Q: What are the two sequences?

A: The target is a bacterial transposase IS200-like domain-containing protein: MLDRSMNTLPAHLITWTTYGTWLPGDERGSFVDDRIEGPGRSRAKPKLEASARSKATQSVIKLSDEARNIVDQAIREHAAHKGWTLIALNVRTNHVHLVISGGPSPERVMNEMKSWATRALRSGGLYGADQKVWTRHGSTRHVHTDASLRRAVSYVLNEQ

The starting design is a 64-residue, three-helix minibinder: MTEAEFRAAVNRIKDAFYFGGPASVTKEAVEYYYEEAEDLPDLDPDYREWALELLIDIYAALVA

Backbone model:
């Protein structure tokens, strides 16, 4: 039975994607408050364009059903091992959402989860040692209230 | 801009993109902060590389 007191707060809503992918577009508008625009017009950056084009030609990673199960299990096992409270988890073909409390910084939690999931995938023979599975970055959002916790959990379990 | 302002902006861009996708950020914003990442003196080199990689990845998604 989950304790509904403050024992599960603060929590974090953590999201990351597989290498070469990103979340679908803005139809999820309830979590996108403002489009981030620059301070003014910017000039084209040929160096940036070349680097981005090179990245765009790299293979993308999509997780099979077997891979998704391995990642799900690895995350649950690591949270249990560390004593972190995993409140919600959803592993999709190109992204992971989770709500968690009791850990170190959310960035450290995200990086540890990526590392353990990658090791499990490699041990299962699904990816080689040279393959990048995950983006280096991700979203880490603080969850401070019971209302926002319920909304975050519903988002993870029901709206993805 | 200051390093503190830069780090805050990059974090906003990171969270917006990885939660809300490509529509959450303009190409012009990414171009602006890419230039700032290259030009700001005294940024920690590991942080600069991390920020540049983020902005390149976002730009790739915007132009794909």

Q: Where does it sit?

A: Helix 1 meets target residues H137 to R141, the following loop runs beside target I36, and helices 2 and 3 flank the target helix bearing L48 and K55. Every structure and effect on binding here is a computed estimate, not a measurement.

Q: What happens with G to H at position 21 and Y to F at position 59?

A: The pair is predicted to destabilize the complex greatly. In the parent, the best design so far, loop residue G21 grazes target L23, while Y59 in helix 3 rests on target L48, E49 and A52. The mutant has no reliable placement, and neither mutation can be singled out.

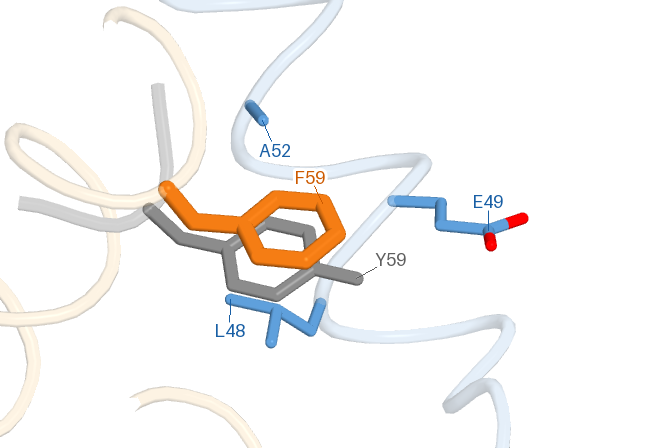
Y to F at position 59 beside target L48, E49 and A52, with the old side chain gray, the new one orange and target residues blue. Each close-up shows one of several predicted models, with close polar atoms joined by dashes; the description keeps to bonds found in a majority of the models.

Q: And T to S at position 26?

A: That is predicted to stabilize the complex, so it becomes the parent. This loop position keeps its backbone hydrogen bond with target I36, loses contact with target R35 and adds hydrogen bonds to the target backbone at I36 and G38. Shedding a methyl group may let the hydroxyl approach more closely.

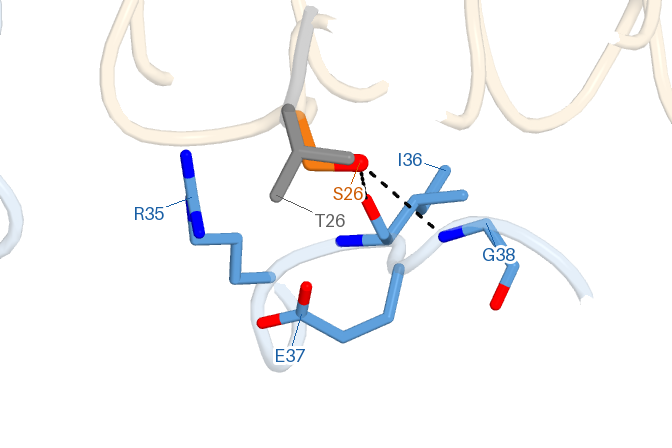
T to S at position 26, with target R35, I36, E37 and G38.

Q: What about K to T at position 14?

A: It is predicted to destabilize the complex sharply. Lysine reaches from helix 1 to hydrogen-bond with the backbone of target G138. Threonine, probably too short for that, bonds to target H137 instead.

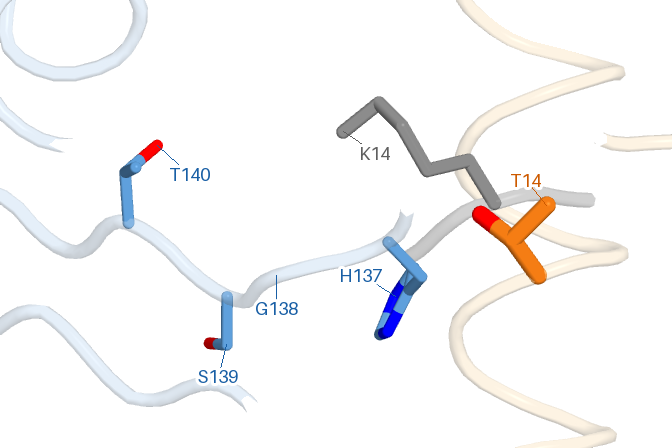
K to T at position 14, with target H137 through T140.

Q: F to I at position 17?

A: A large destabilization is predicted. This helix 1 phenylalanine lies against target W22, whereas isoleucine touches target L23, and binder P22 also leaves the tryptophan. A flat ring likely suits that aromatic surface better.

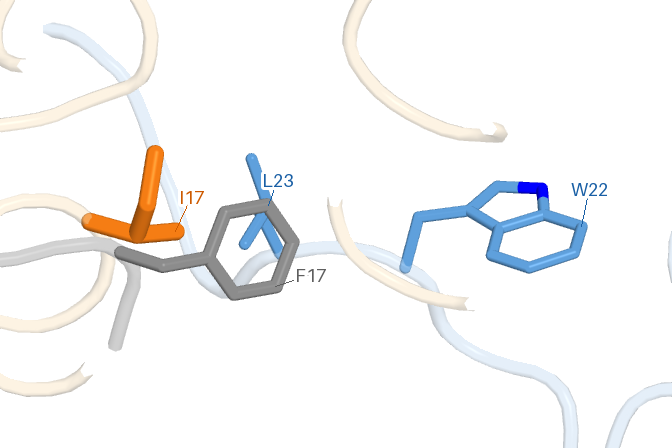
F to I at position 17, with target W22 and L23.

Q: How does Y to S at position 18 fare?

A: It is predicted to destabilize the complex severely, leaving the pose uncertain. From helix 1, tyrosine contacts target T17 and H137 through S139, and hydrogen-bonds to target T135. Serine presumably cannot fill that space.

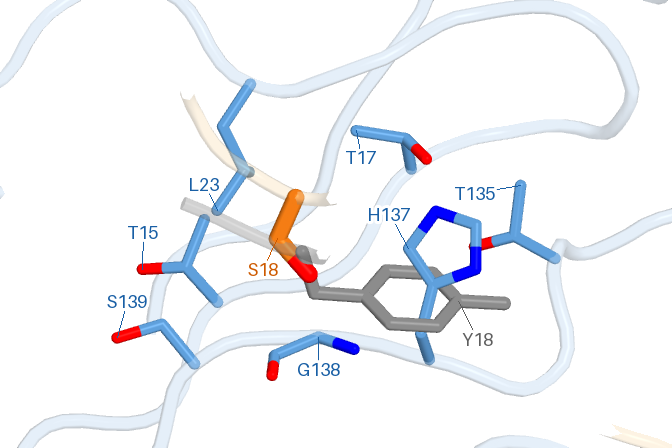
Y to S at position 18, with target residues including T17, T135 and H137.

Q: W to Y at position 50?

A: This is predicted to destabilize the complex strongly. In helix 3, tryptophan covers target R136 and H137 and has a backbone hydrogen bond with the latter. The smaller tyrosine keeps only the H137 packing, and binder K14 and Y18 lose hydrogen bonds too.

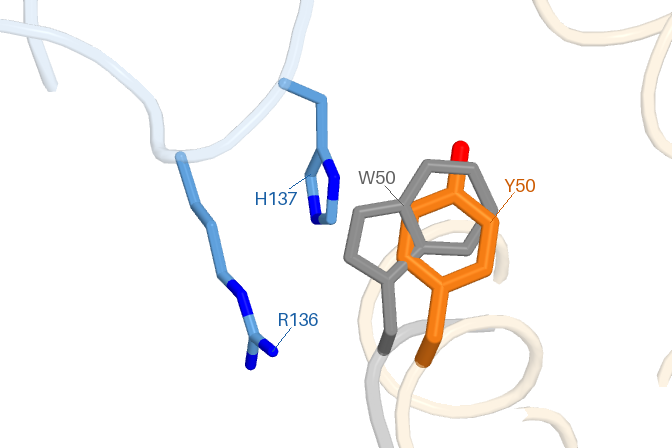
W to Y at position 50, with target R136 and H137.

Q: Take R to K at position 12 with E to M at position 53.

A: Together they are predicted to destabilize the complex greatly, and no dependable pose emerges. Binder R12 in helix 1 only brushes target I36, but E53 in helix 3 forms salt bridges with target K55 and R136. Losing that charge is a plausible cause, though it is not tested alone.

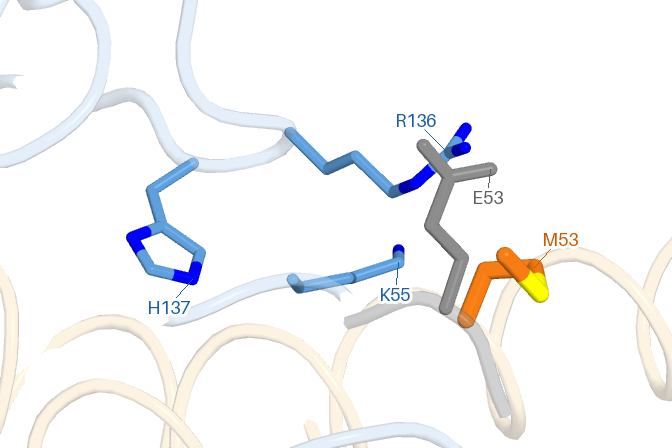
E to M at position 53, with target K55, R136 and H137.

Q: Y to T at position 34?

A: Predicted stability is essentially unchanged, and the parent stays. Both residues touch target L48 from helix 2, suggesting the ring is dispensable here.

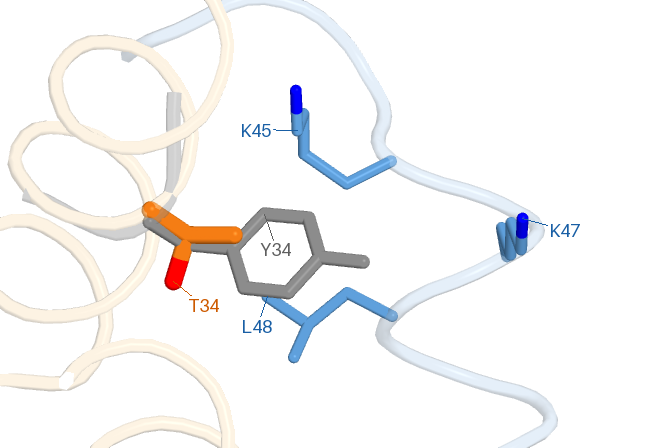
Y to T at position 34, with target K45, K47 and L48.

Q: What of A to L at position 23 plus Y to V at position 32?

A: The combination is predicted to destabilize the complex heavily. Leucine in the loop merely skims target R28 and F31, and position 32 in helix 2 trades target P39 for I36. The binder shifts, and its S24 and S26 lose their backbone bonds to target I36. Either mutation could be responsible.

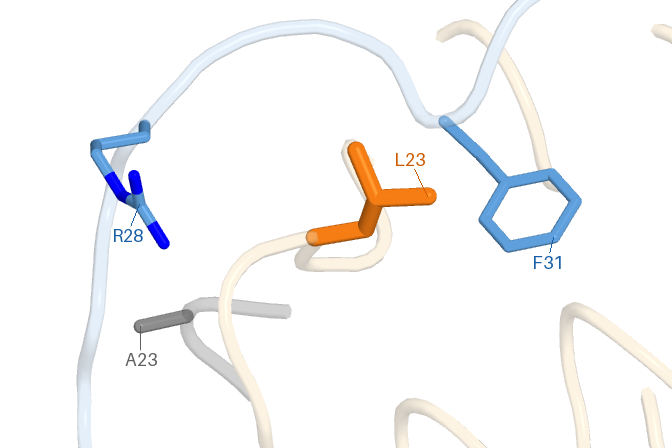
A to L at position 23 near target R28 and F31, with the old binder laid onto the new pose.

Q: W to Y at position 50, now with A to E at position 61?

A: A large destabilization is predicted, with no trustworthy placement. Binder A61 in helix 3 sits against target W22, where a charge may be unwelcome. However, the tyrosine is already costly alone, so the glutamate's share is unknown.

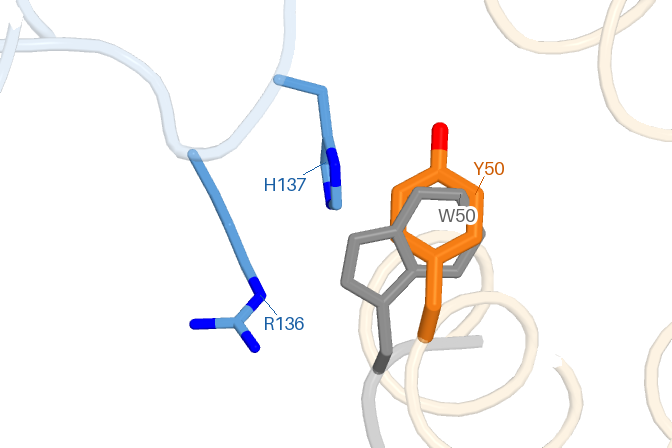
W to Y at position 50 in the double mutant, with target R136 and H137.

Q: K to R at position 14?

A: It is predicted to destabilize the complex greatly. Arginine keeps the charge, the packing and the hydrogen bond at target G138, while binder A29 loses touch with target I36. These contacts do not explain so large an effect.

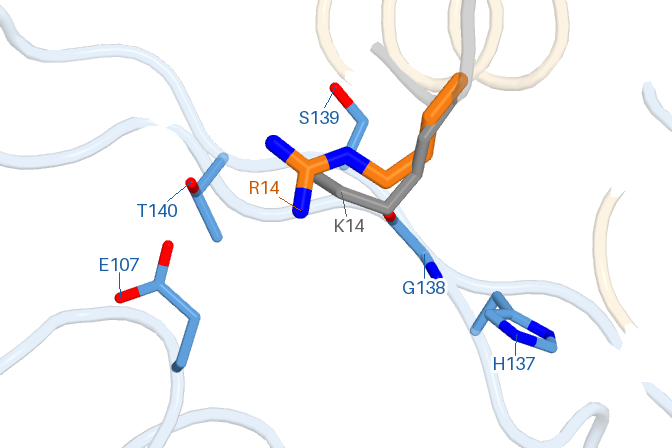
K to R at position 14, with target E107 and H137 through T140.

Q: Y to I at position 32 with Y to F at position 34?

A: This mutant is predicted to destabilize the complex. Isoleucine keeps target P39 and adds G40, and phenylalanine keeps target L48 and adds A44 and K47. Yet binder E31 loses a hydrogen bond to target S42, and binder I13 leaves target I36. Those losses may outweigh the added packing.

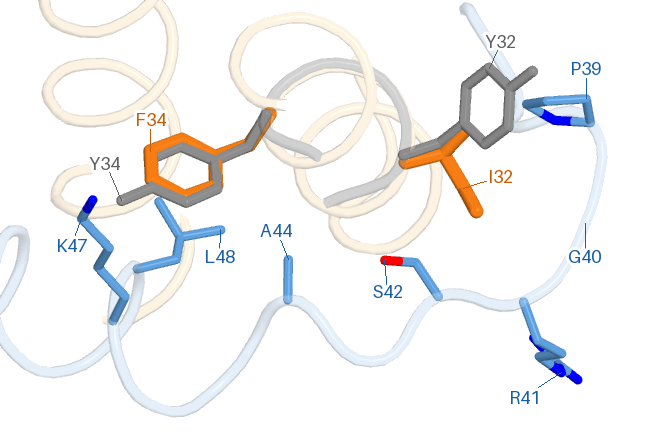
Y to I at position 32 and Y to F at position 34, with target residues including P39, G40, A44, K47 and L48.

Q: D to H at position 15?

A: The prediction is a severe destabilization, with the binder's placement in doubt. This helix 1 aspartate hydrogen-bonds to target S139 and the backbone of T140. A bulkier, mostly neutral ring probably cannot reproduce that arrangement.

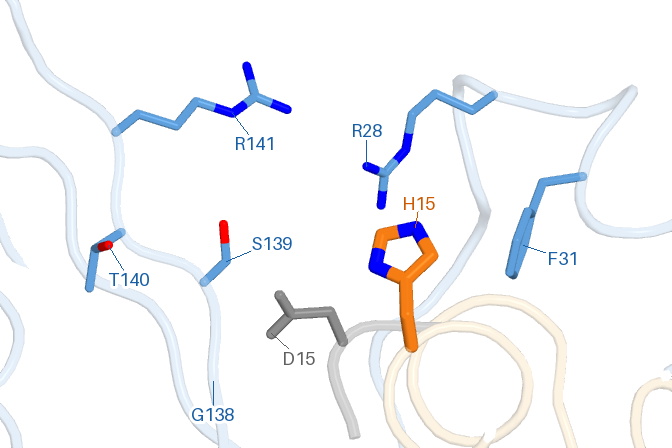
D to H at position 15, with target residues including S139, T140 and R141.

Q: L to Y at position 54?

A: It is predicted to destabilize the complex drastically. Leucine in helix 3 nestles against target H137, and the mutant finds no convincing pose. Tyrosine may be too large for the space.

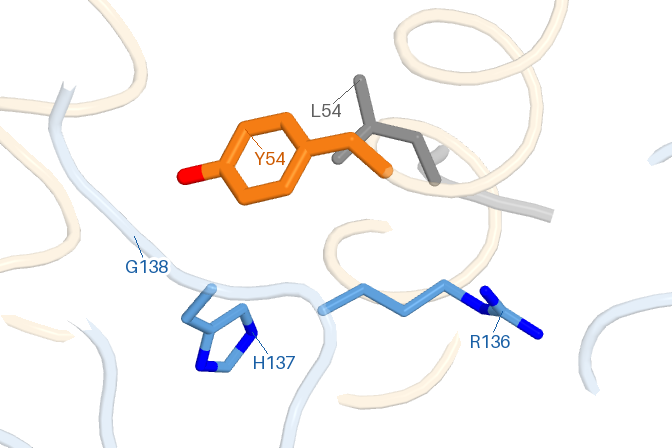
L to Y at position 54, with target R136, H137 and G138.

Q: F to E at position 19 and V to T at position 30?

A: These are predicted to stabilize the complex, and both join S26 in the new parent. Phenylalanine in helix 1 touches target L13, T15, S139, R141 and Y155. Glutamate gives up the first two but gains a salt bridge with R141, a hydrogen bond to S139 and a backbone hydrogen bond with Y155. Position 30 in helix 2 has no lasting target contact either way, so glutamate is the likelier contributor, although no mutant isolates it.

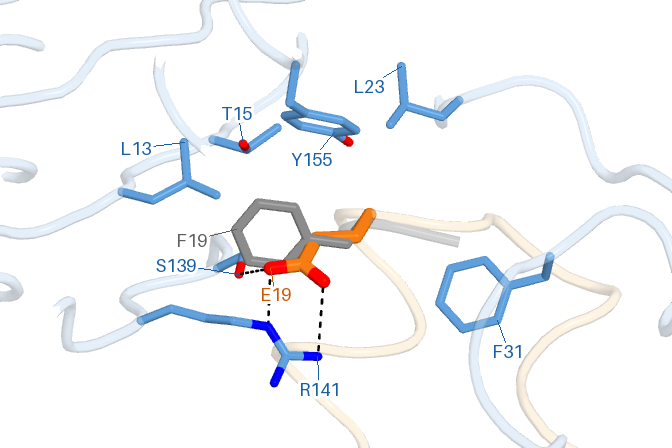
F to E at position 19, with target residues including L13, S139, R141 and Y155.

Q: K to Q at position 14?

A: That is predicted to destabilize the complex. Glutamine keeps the bond to target G138 but lacks the one lysine makes to target T140 in this parent. Considering threonine and arginine too, the site seems to favor lysine's particular shape and charge together.

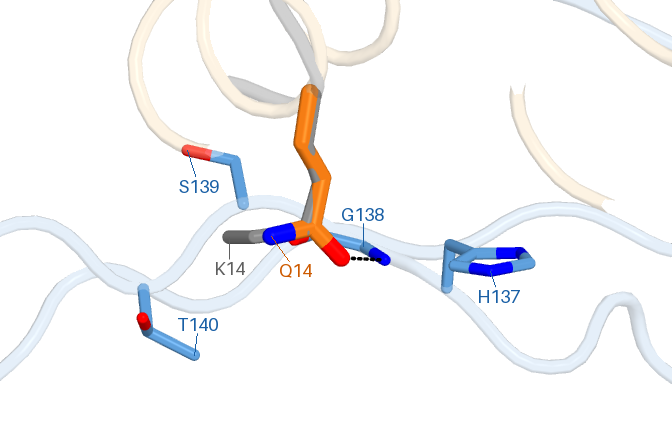
K to Q at position 14, with target H137 through T140.

Q: V to T at position 25?

A: It is predicted to destabilize the complex greatly, leaving no reliable pose. This loop valine only grazes target R35 and I36, so its contacts offer little explanation. A polar group might unsettle the loop itself.

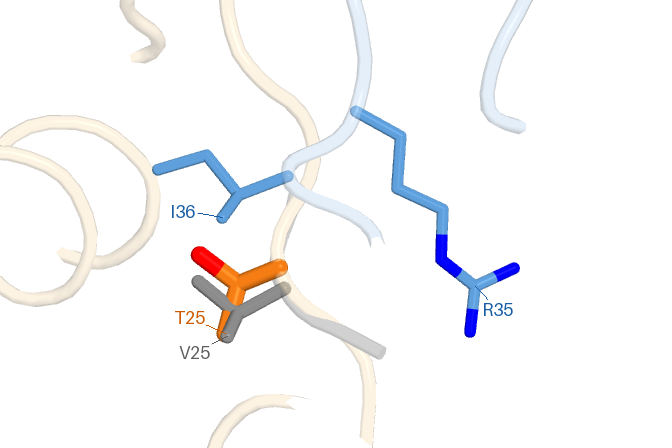
V to T at position 25 near target R35 and I36, with the mutant laid onto the parent's pose.

Q: W to Y at position 50 on this parent?

A: Again a large destabilization is predicted. Tyrosine touches target H137 but loses the hydrogen bond and the contact with target R136, suggesting that the larger ring still matters.

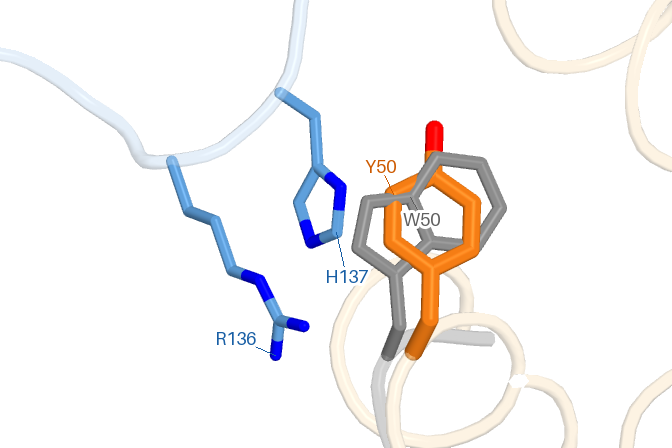
W to Y at position 50 in the parent carrying E19, with target R136 and H137.

Q: Which design is best overall?

A: The one carrying S26, E19 and T30, whose complex is confidently modelled and predicted to be far more stable than the starting one: MTEAEFRAAVNRIKDAFYEGGPASVSKEATEYYYEEAEDLPDLDPDYREWALELLIDIYAALVA

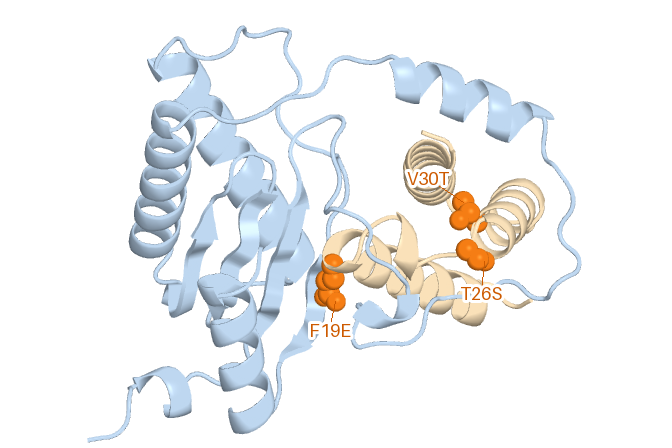
The whole final complex, with the target pale blue, the binder pale orange and side chains that differ from the start as orange spheres.

Q: What does this target want from a binder?

A: The predictions favor polar partners along target G138 to R141: lysine at binder position 14, aspartate at 15 and probably glutamate at 19. Around target H137 they favor tyrosine at 18, tryptophan at 50 and leucine at 54, and against target W22, phenylalanine at 17. The binder's loop does best with valine at 25 and serine at 26, bonded to the target backbone. Binder E53 appears to suit target K55 and R136, while position 34 tolerates threonine.

The predictions argue against shrinking the aromatics at 17, 18 and 50, enlarging 15 or 54, and assuming that a similar side chain is a safe swap at 14 or 25.